# Binding an acidic, partly hydrophobic surface of a TfoX domain

How can a binder bury a hydrophobic patch that lies among negative charges? Nonpolar side chains gain from being hidden from water, whereas carboxylates lose unless they find new polar partners. This is the problem at our site on a bacterial TfoX N-terminal domain-containing protein. All structures and binding effects described here are computed, not measured.

Target sequence: MLDSICPIHSSHYLCSNALSSNGASNMSVDSEFTAFVLDQLSSMGTFETSNQFGGTALLRNGAAFAKIKHGSLWLRVDAGNVDDFIEKGMVQYTYGKDGSRKLNFYETPAEVLEEAETLIQWATKACDAASRSKK

Starting minibinder, 67 residues: PLANLSPAERERRERLRRRYRPAFDLFYDEMRRLGRAGDSEAAEAGQRIALRMFLMTKALLDAEIAQ

Here is the predicted structure of the unmutated complex.
């Protein structure tokens, strides 16, 4: 018999149902944050997602303009947009044992993440930066 | 395309965003701090809570804008 939604006097139904149906239970921080970012960018036009080592990349025309990793959104930069990030005190993406390797991606400020129109503006500039680097 | 808002509605939305800005900053900064704290189970649980508070703040702001 189907009892998929009905909570009975047992707490296991309430806890399990709420967490499972909303995707909150065993989701990683990166997976849940990815869903938020994709929703915020829904009016940006077409782009693709790709699972990469340890994260999710967002691509337009084959060029990664963003990365989602460690609960953060990192946007592609070059000389055309990097000052926006530096002015906000954002950090560059680093990797390697001592953090000596760098990618041309910077962390997105909270005030940019919270407003979809602003996030799309910043992400579009990141697409432009990614496009320039493909030449 | 961007919404074509009246000046008064644009100003109203800007005031609401400024009102909620400290909460966005607090929860995002907490996510970043806990991410630097290492891979402990407690740090990951804290990051998830901070993310949920960030998302709840966004939902509240959106609801007020929609009024």
């Amino acid at each position: 018999m189907l009892d998929s939604i009905c909570p009975i006097h047992s707490s296991h139904y309430l806890c399990s149902n709420a967490l499972s149906s909303n995707g909150a239970s065993n989701m990683s921080v990166d997976s849940e944050f990815t869903a938020f970012v994709l929703d915020q960018l829904s009016s940006m036009g077409t782009f693709e997602t790709s699972n990469q080592f340890g994260g999710t990349a967002l691509l337009r025309n084959g060029a990664a303009f963003a990365k989602i990793k460690h609960g953060s959104l990192w946007l592609r930069v070059d000389a055309g947009n990097v000052d926006d990030f530096i002015e906000k005190g954002m950090v560059q993406y680093t990797y390697g044992k001592d953090g000596s390797r760098k990618l041309n991606f910077y962390e997105t400020p909270a005030e940019v993440l919270e407003e979809a129109e602003t996030l799309i503006q910043w992400a579009t500039k990141a697409c432009d930066a990614a496009s320039r680097s493909k030449k | 395309p961007l919404a074509n808002l009246s000046p008064a509605e644009r100003e109203r939305r800007e005031r609401l965003r400024r009102r909620y800005r400290p909460a966005f900053d607090l929860f995002y900064d907490e996510m970043r701090r806990l991410g630097r704290a290492g891979d402990s189970e407690a740090a990951e649980a804290g990051q998830r809570i901070a993310l949920r508070m960030f998302l709840m703040t966004k939902a509240l702001l959106d609801a007020e804008i929609a009024q």

The binder meets the target mainly through two helices. Each mutant is built on, and compared with, the best design so far, called the baseline. Target residues are always labelled as such; all others belong to the binder.

## The hydrophobic patch and its flanks

We begin on helix 2 with p.Leu51Asp. Leu51 rests against target Glu32 and Phe33. Predicted binding is greatly reduced, and the binder cannot be placed reliably. A carboxylate probably suits neither neighbour, since it repels the glutamate and offers the aromatic ring little nonpolar surface.

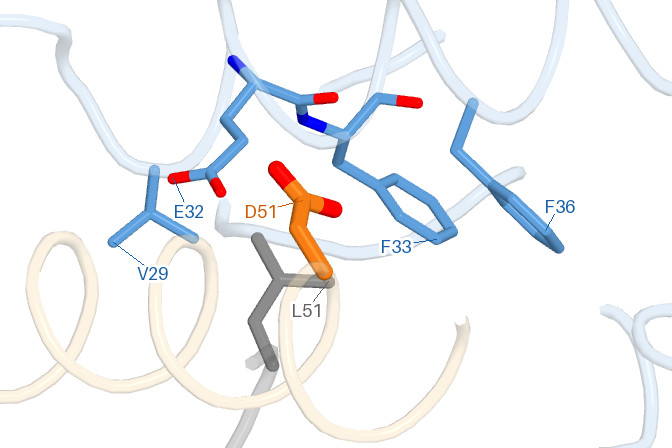
Mutation p.Leu51Asp is overlaid on the baseline pose, with the old side chain gray, the new one orange, and target Val29, Glu32, Phe33 and Phe36 blue. Here and below, any dashes link polar atoms that lie close in one sampled model; the text follows the consensus of the predictions, so the two can differ.

The mutant p.Phe24Ile + p.Arg32Gly + p.Arg48Ser spans both helices. On helix 1, Phe24 lies against target Glu114 and Arg32 forms a salt bridge with target Glu107; on helix 2, Arg48 hydrogen-bonds to the backbone of target Met27. It ranks far worse, with no dependable model of the complex. All three side chains shrink, and glycine can also loosen a helix, so the cause remains open.

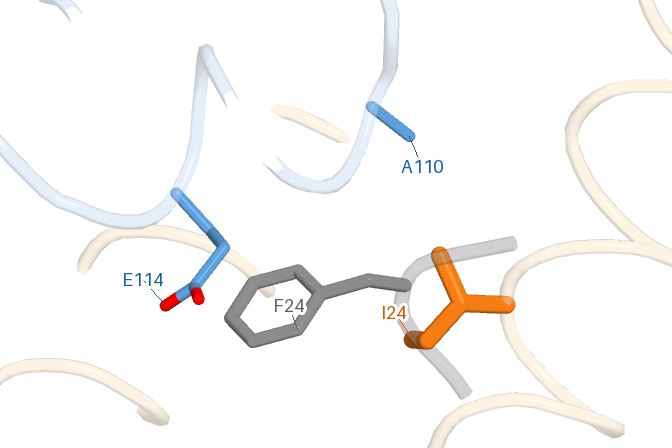
Mutation p.Phe24Ile is overlaid on the baseline pose beside target Ala110 and Glu114.

Next, p.Arg48Ile changes only the arginine that reaches the backbone of target Met27. The predicted effect is strongly negative, leaving the binding geometry uncertain. Isoleucine is short, branched and has no side-chain hydrogen-bond donor, which suggests that this target loop calls for arginine's reach and polar tip.

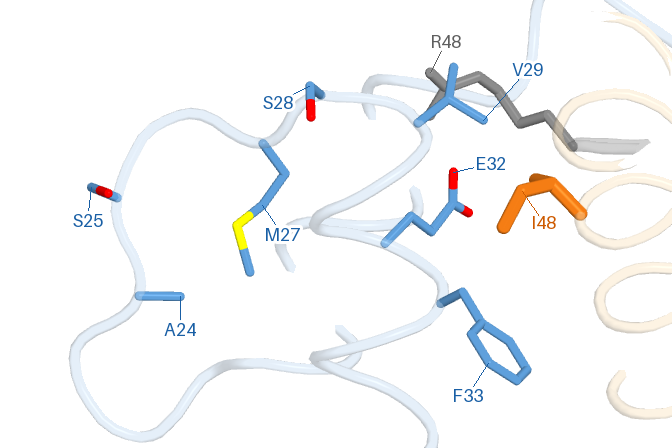
Mutation p.Arg48Ile is shown near target Ala24, Met27, Val29 and Glu32.

In p.Tyr28Val + p.Phe54Leu + p.Leu61Asn, two rings become aliphatic groups. Tyr28, on helix 1, hydrogen-bonds to the backbone of target Thr108 and touches target Ala110 and Leu113. On helix 2, Phe54 covers target Phe36 and Leu113, while Leu61 only grazes target Glu114. Predicted binding is much reduced, and no convincing arrangement emerges. Lost aromatic packing is a plausible cause, although the mutations cannot be separated.

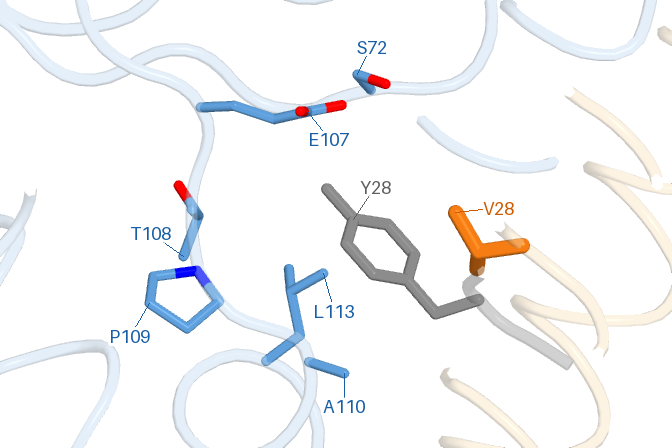
Mutation p.Tyr28Val is overlaid on the baseline pose near target Thr108, Ala110 and Leu113.

## The acidic rim

Consider p.Arg17Asp + p.Arg48Tyr. Arg17, on helix 1, pairs with target Glu115, and Arg48 bonds to the backbone of target Met27. The mutant ranks far worse and has no well-defined placement. Aspartate could turn attraction into repulsion, but the earlier isoleucine mutant suggests that losing Arg48 may be enough by itself.

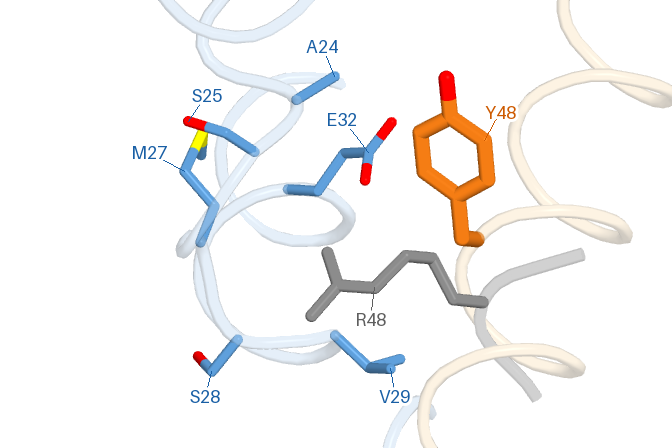
Mutation p.Arg48Tyr is overlaid on the baseline pose beside target Ala24, Met27 and Glu32.

With p.Arg32Met, a long neutral side chain replaces the salt-bridge partner of target Glu107. The predicted effect is strongly negative, and the complex cannot be modelled with confidence. Methionine keeps much of arginine's length and flexibility, so the charged tip appears to be what matters.

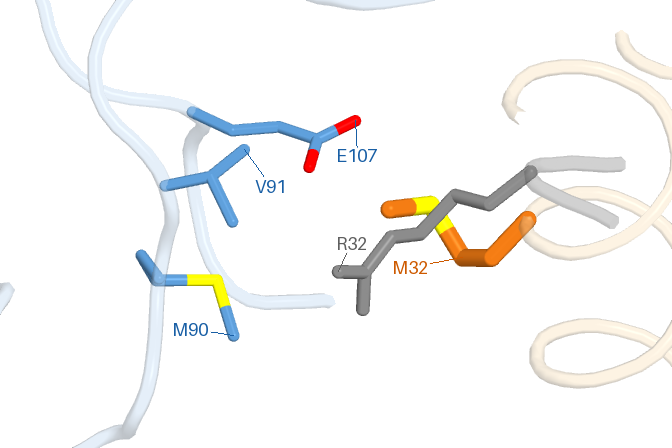
Mutation p.Arg32Met is overlaid on the baseline pose near target Met90, Val91 and Glu107.

Now take p.Ala3Arg + p.Arg17Tyr + p.Phe24Trp. Ala3, in the N-terminal loop, has no lasting target contact; Arg17 pairs with target Glu115, and Phe24 touches target Glu114. Predicted binding is essentially unchanged, so the baseline stays. The binder adopts a different pose, in which Tyr17 touches target Val29 and hydrogen-bonds to target Glu32, while Arg3 and Trp24 lack steady partners. New contacts may offset lost ones: a similar rank need not mean a similar interface.

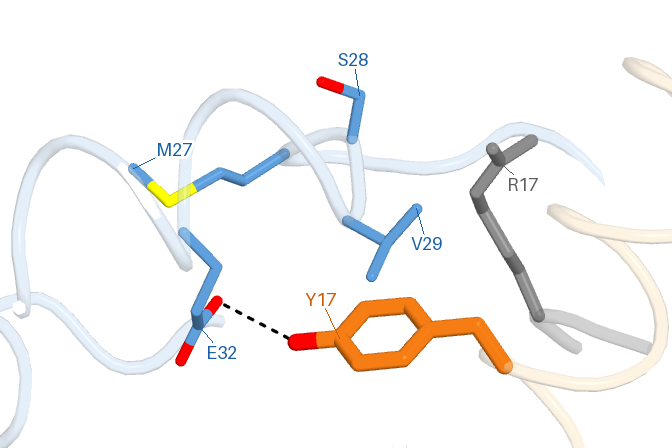
Mutation p.Arg17Tyr is shown near target Val29 and Glu32, with the old binder overlaid on the new pose.

The mutation p.Arg52Met alters a helix 2 residue that forms a salt bridge with target Glu32 and a hydrogen bond to the backbone of target Ala24. It ranks about the same and is not carried forward. Met52 makes no persistent target contact. Perhaps the original interactions barely repay the cost of shedding water. Compare Arg32: two modelled salt bridges can differ greatly in value.

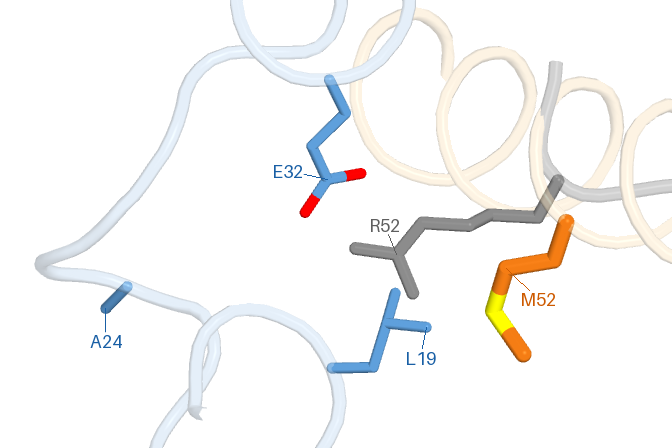
Mutation p.Arg52Met is shown with target Leu19, Ala24 and Glu32.

## The middle of each helix

We return to the leucine against target Glu32 and Phe33 with p.Leu51Phe. Predicted binding is greatly improved, and this mutant becomes the baseline. Phe51 keeps both neighbours and also reaches target Phe36. The pose shifts, so that Arg10 pairs with target Glu115 and Glu117 and hydrogen-bonds to target Thr118. Leu2 and Phe24 lose their packing, and Asp25 moves away from the like charge of target Glu111. The larger ring probably fills the aromatic patch more completely, a reading that also fits the result with aspartate.

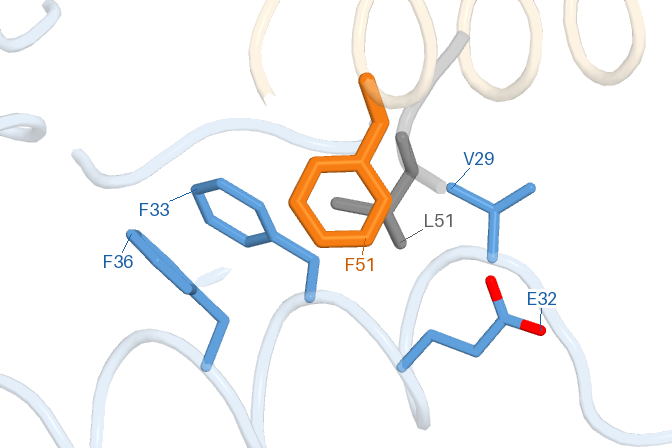
Mutation p.Leu51Phe is shown among target Val29, Glu32, Phe33 and Phe36.

The mutant p.Asn4Pro + p.Glu14Arg + p.Asp25Arg changes the N-terminal loop and helix 1. Asn4 brushes target Glu117, and neither acidic residue has a steady target partner in this pose. The predicted effect is positive, and all three mutations enter the baseline. Only Arg25 engages the target, touching target Ala110 and forming a salt bridge with target Glu111, though it also approaches the positive target Lys88. Another shift in pose releases the Arg10 contacts and settles Arg17, Arg21 and Phe24 against target glutamates. Both the new bridge and the more positive overall charge may help, but no mutation is tested alone.

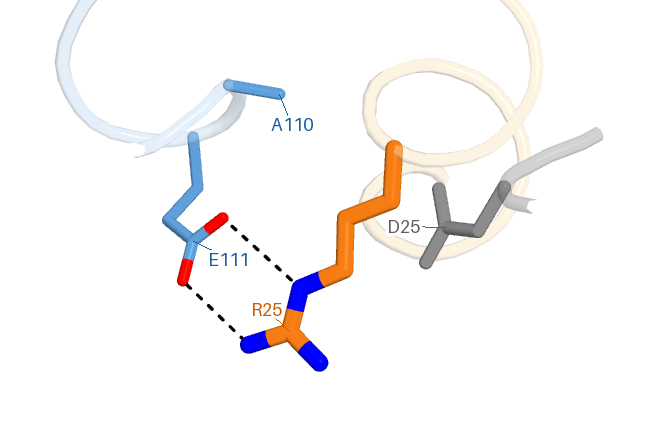
Mutation p.Asp25Arg is shown beside target Ala110 and Glu111, with the old binder overlaid on the new pose.

In p.Met53Arg, the residue replaced sits on helix 2 without any regular target contact. The mutant ranks far worse, with no reliable docking geometry. Interface contacts do not explain this. One possibility is that methionine supports the binder's own fold.

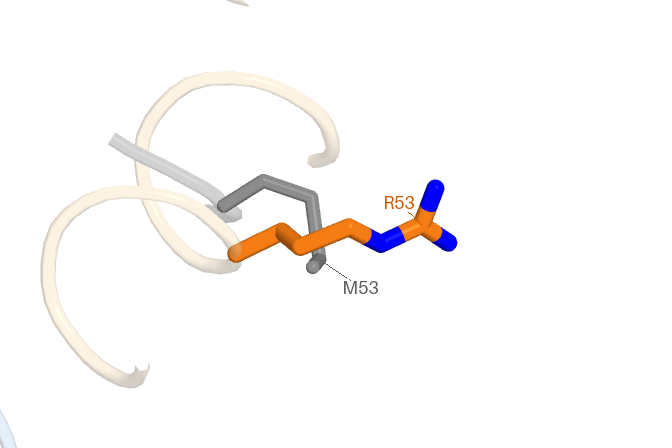
Mutation p.Met53Arg is overlaid on the baseline pose, with no target residue near enough to draw.

## Around target Val29 and along the helices

Next comes p.Ala23Leu + p.Gln47Met. Ala23, on helix 1, has no steady target partner, while Gln47, on helix 2, leans on target Val29. Predicted binding is improved, and both mutations join the baseline. Leu23 remains out of contact and Met47 still touches target Val29. Glu44 now also lies against that valine and hydrogen-bonds to its backbone. Methionine may suit the nonpolar neighbour better than an amide does, and leucine may stabilize the binder; their shares are unknown.

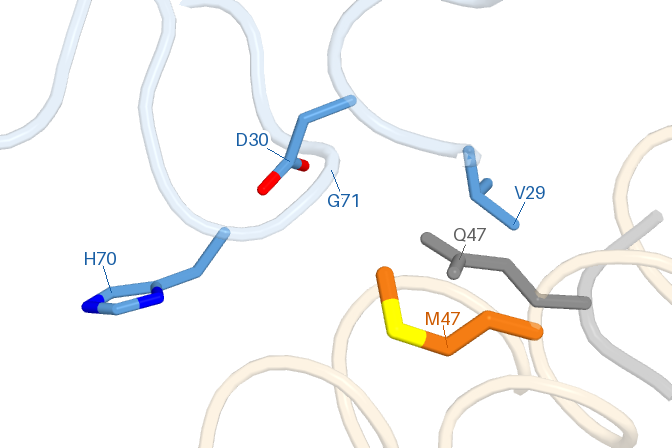
Mutation p.Gln47Met is shown near target Val29, Asp30, His70 and Gly71.

The combination p.Arg32Asn + p.Glu44Val + p.Leu61Arg involves three separate regions. Arg32 touches target Ser72 and pairs with target Glu107, Glu44 bonds to target Val29, and Leu61 skims target Glu114. The predicted effect is strongly negative, and the binder's position becomes uncertain. Given the methionine result at position 32, losing that arginine could suffice, although the other mutations may contribute.

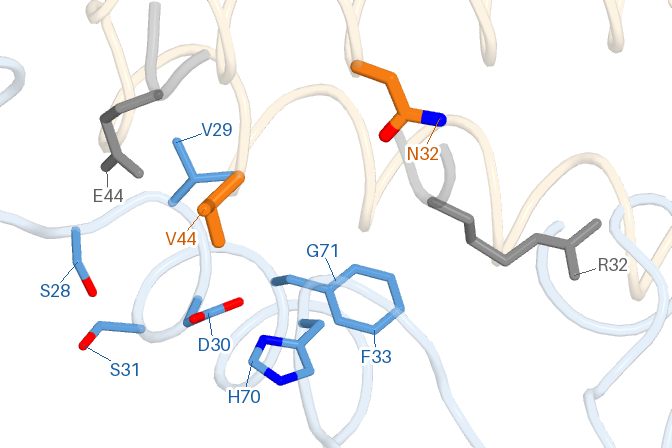
Mutations p.Arg32Asn + p.Glu44Val are overlaid on the baseline pose near target Val29, Asp30, Phe33 and Gly71.

In p.Arg21Trp + p.Glu44Ile + p.Arg52Gly, three charged residues become neutral. Arg21, on helix 1, lies along target Glu111, Glu44 bonds to the backbone of target Val29, and Arg52 pairs with target Glu32. Predicted binding is sharply reduced, without a trustworthy pose. Methionine is tolerated at position 52 in the starting design, so that lost bridge alone is a weak explanation. Glycine's flexibility, tryptophan's bulk or the missing Glu44 hydrogen bond could each matter.

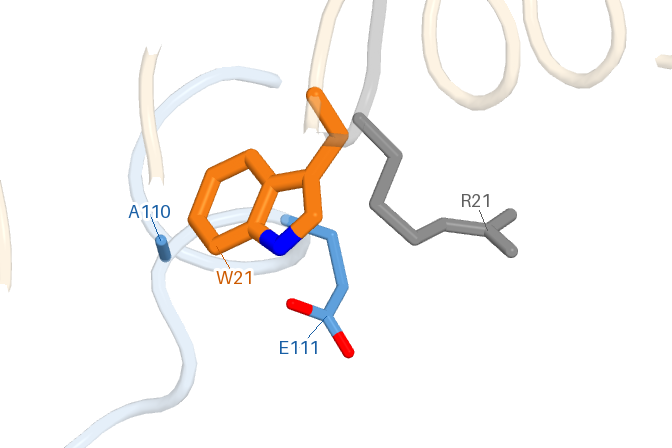
Mutation p.Arg21Trp is overlaid on the baseline pose beside target Ala110 and Glu111.

The pair p.Phe24Ile + p.Met47Tyr removes one ring and adds another. Phe24 contacts target Ala110 and Glu114, and Met47 contacts target Val29. This mutant ranks worse, so the baseline holds. Ile24 retains only target Glu114, while Tyr47 keeps target Val29 and adds a hydrogen bond to the backbone of target Gly71. Among other adjustments, Tyr28 leaves target Phe33 and switches its backbone partner from target Leu73 to target Thr108. Poorer packing may outweigh the added hydrogen bond, but either mutation could be responsible.

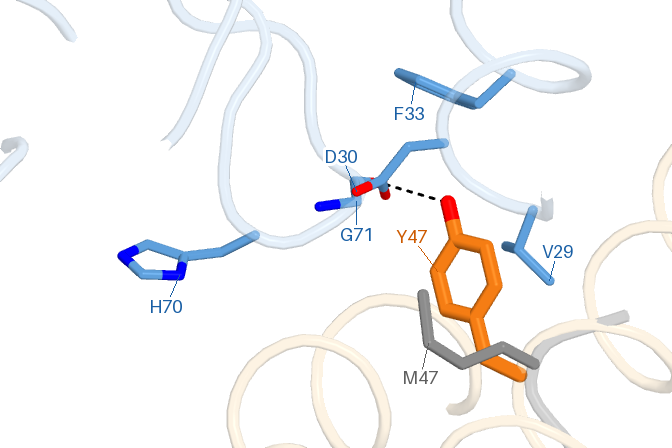
Mutation p.Met47Tyr is shown with target Val29, Phe33, His70 and Gly71.

The mutant p.Glu44Gln + p.Phe54Val + p.Leu61His runs along helix 2. Glu44 bonds to target Val29, Phe54 sits against target Phe36, Leu113 and Glu114, and Leu61 has only marginal contact with that glutamate. Predicted binding is greatly reduced, and no clear binding mode is found. Both mutants that shrink Phe54 fare badly, suggesting a need for its ring, but both also change Leu61 and another residue.

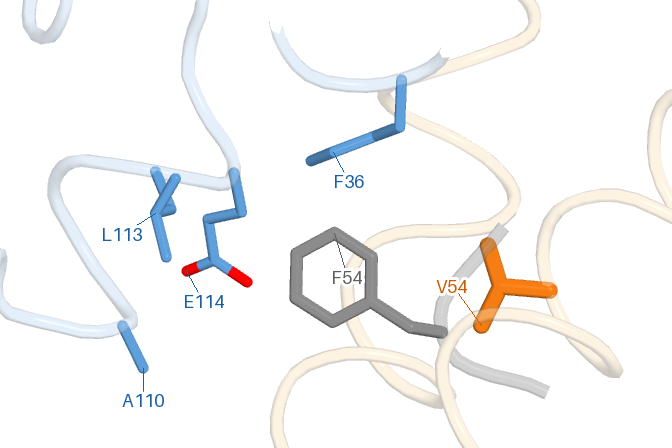
Mutation p.Phe54Val is shown beside target Phe36, Ala110, Leu113 and Glu114.

## The whole interface

The best design carries p.Asn4Pro + p.Glu14Arg + p.Ala23Leu + p.Asp25Arg + p.Gln47Met + p.Leu51Phe. It ranks far better than the starting design, and its interface is predicted with confidence.

Final sequence: PLAPLSPAERERRRRLRRRYRPLFRLFYDEMRRLGRAGDSEAAEAGMRIAFRMFLMTKALLDAEIAQ

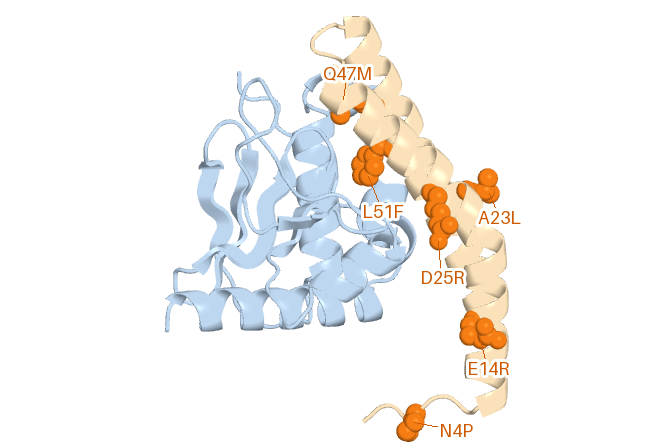
The final complex is shown with the target pale blue, the binder pale orange, and side chains that differ from the start as orange spheres.

For this target, the predictions favor an aromatic centre. The clearest case is phenylalanine at position 51, against target Phe33 and Phe36. Tyr28 and Phe54 extend that packing to target Leu113, and Phe24 and Met47 cover target Ala110 and Val29 respectively, although the evidence for these four comes only from combined mutations.

Around the centre, the predictions favor long, positive side chains. Arg32, paired with target Glu107, and Arg48, which reaches target Glu32 and the backbone of target Ala24 and Met27, have the firmest support. Arg17, Arg21 and Arg25 complement target Glu111, Glu114 and Glu115, whereas Arg52 appears more replaceable. The changes to avoid are a negative charge at position 51, neutral replacements for Arg32 or Arg48, arginine in place of Met53 and, more tentatively, smaller side chains at the aromatic positions.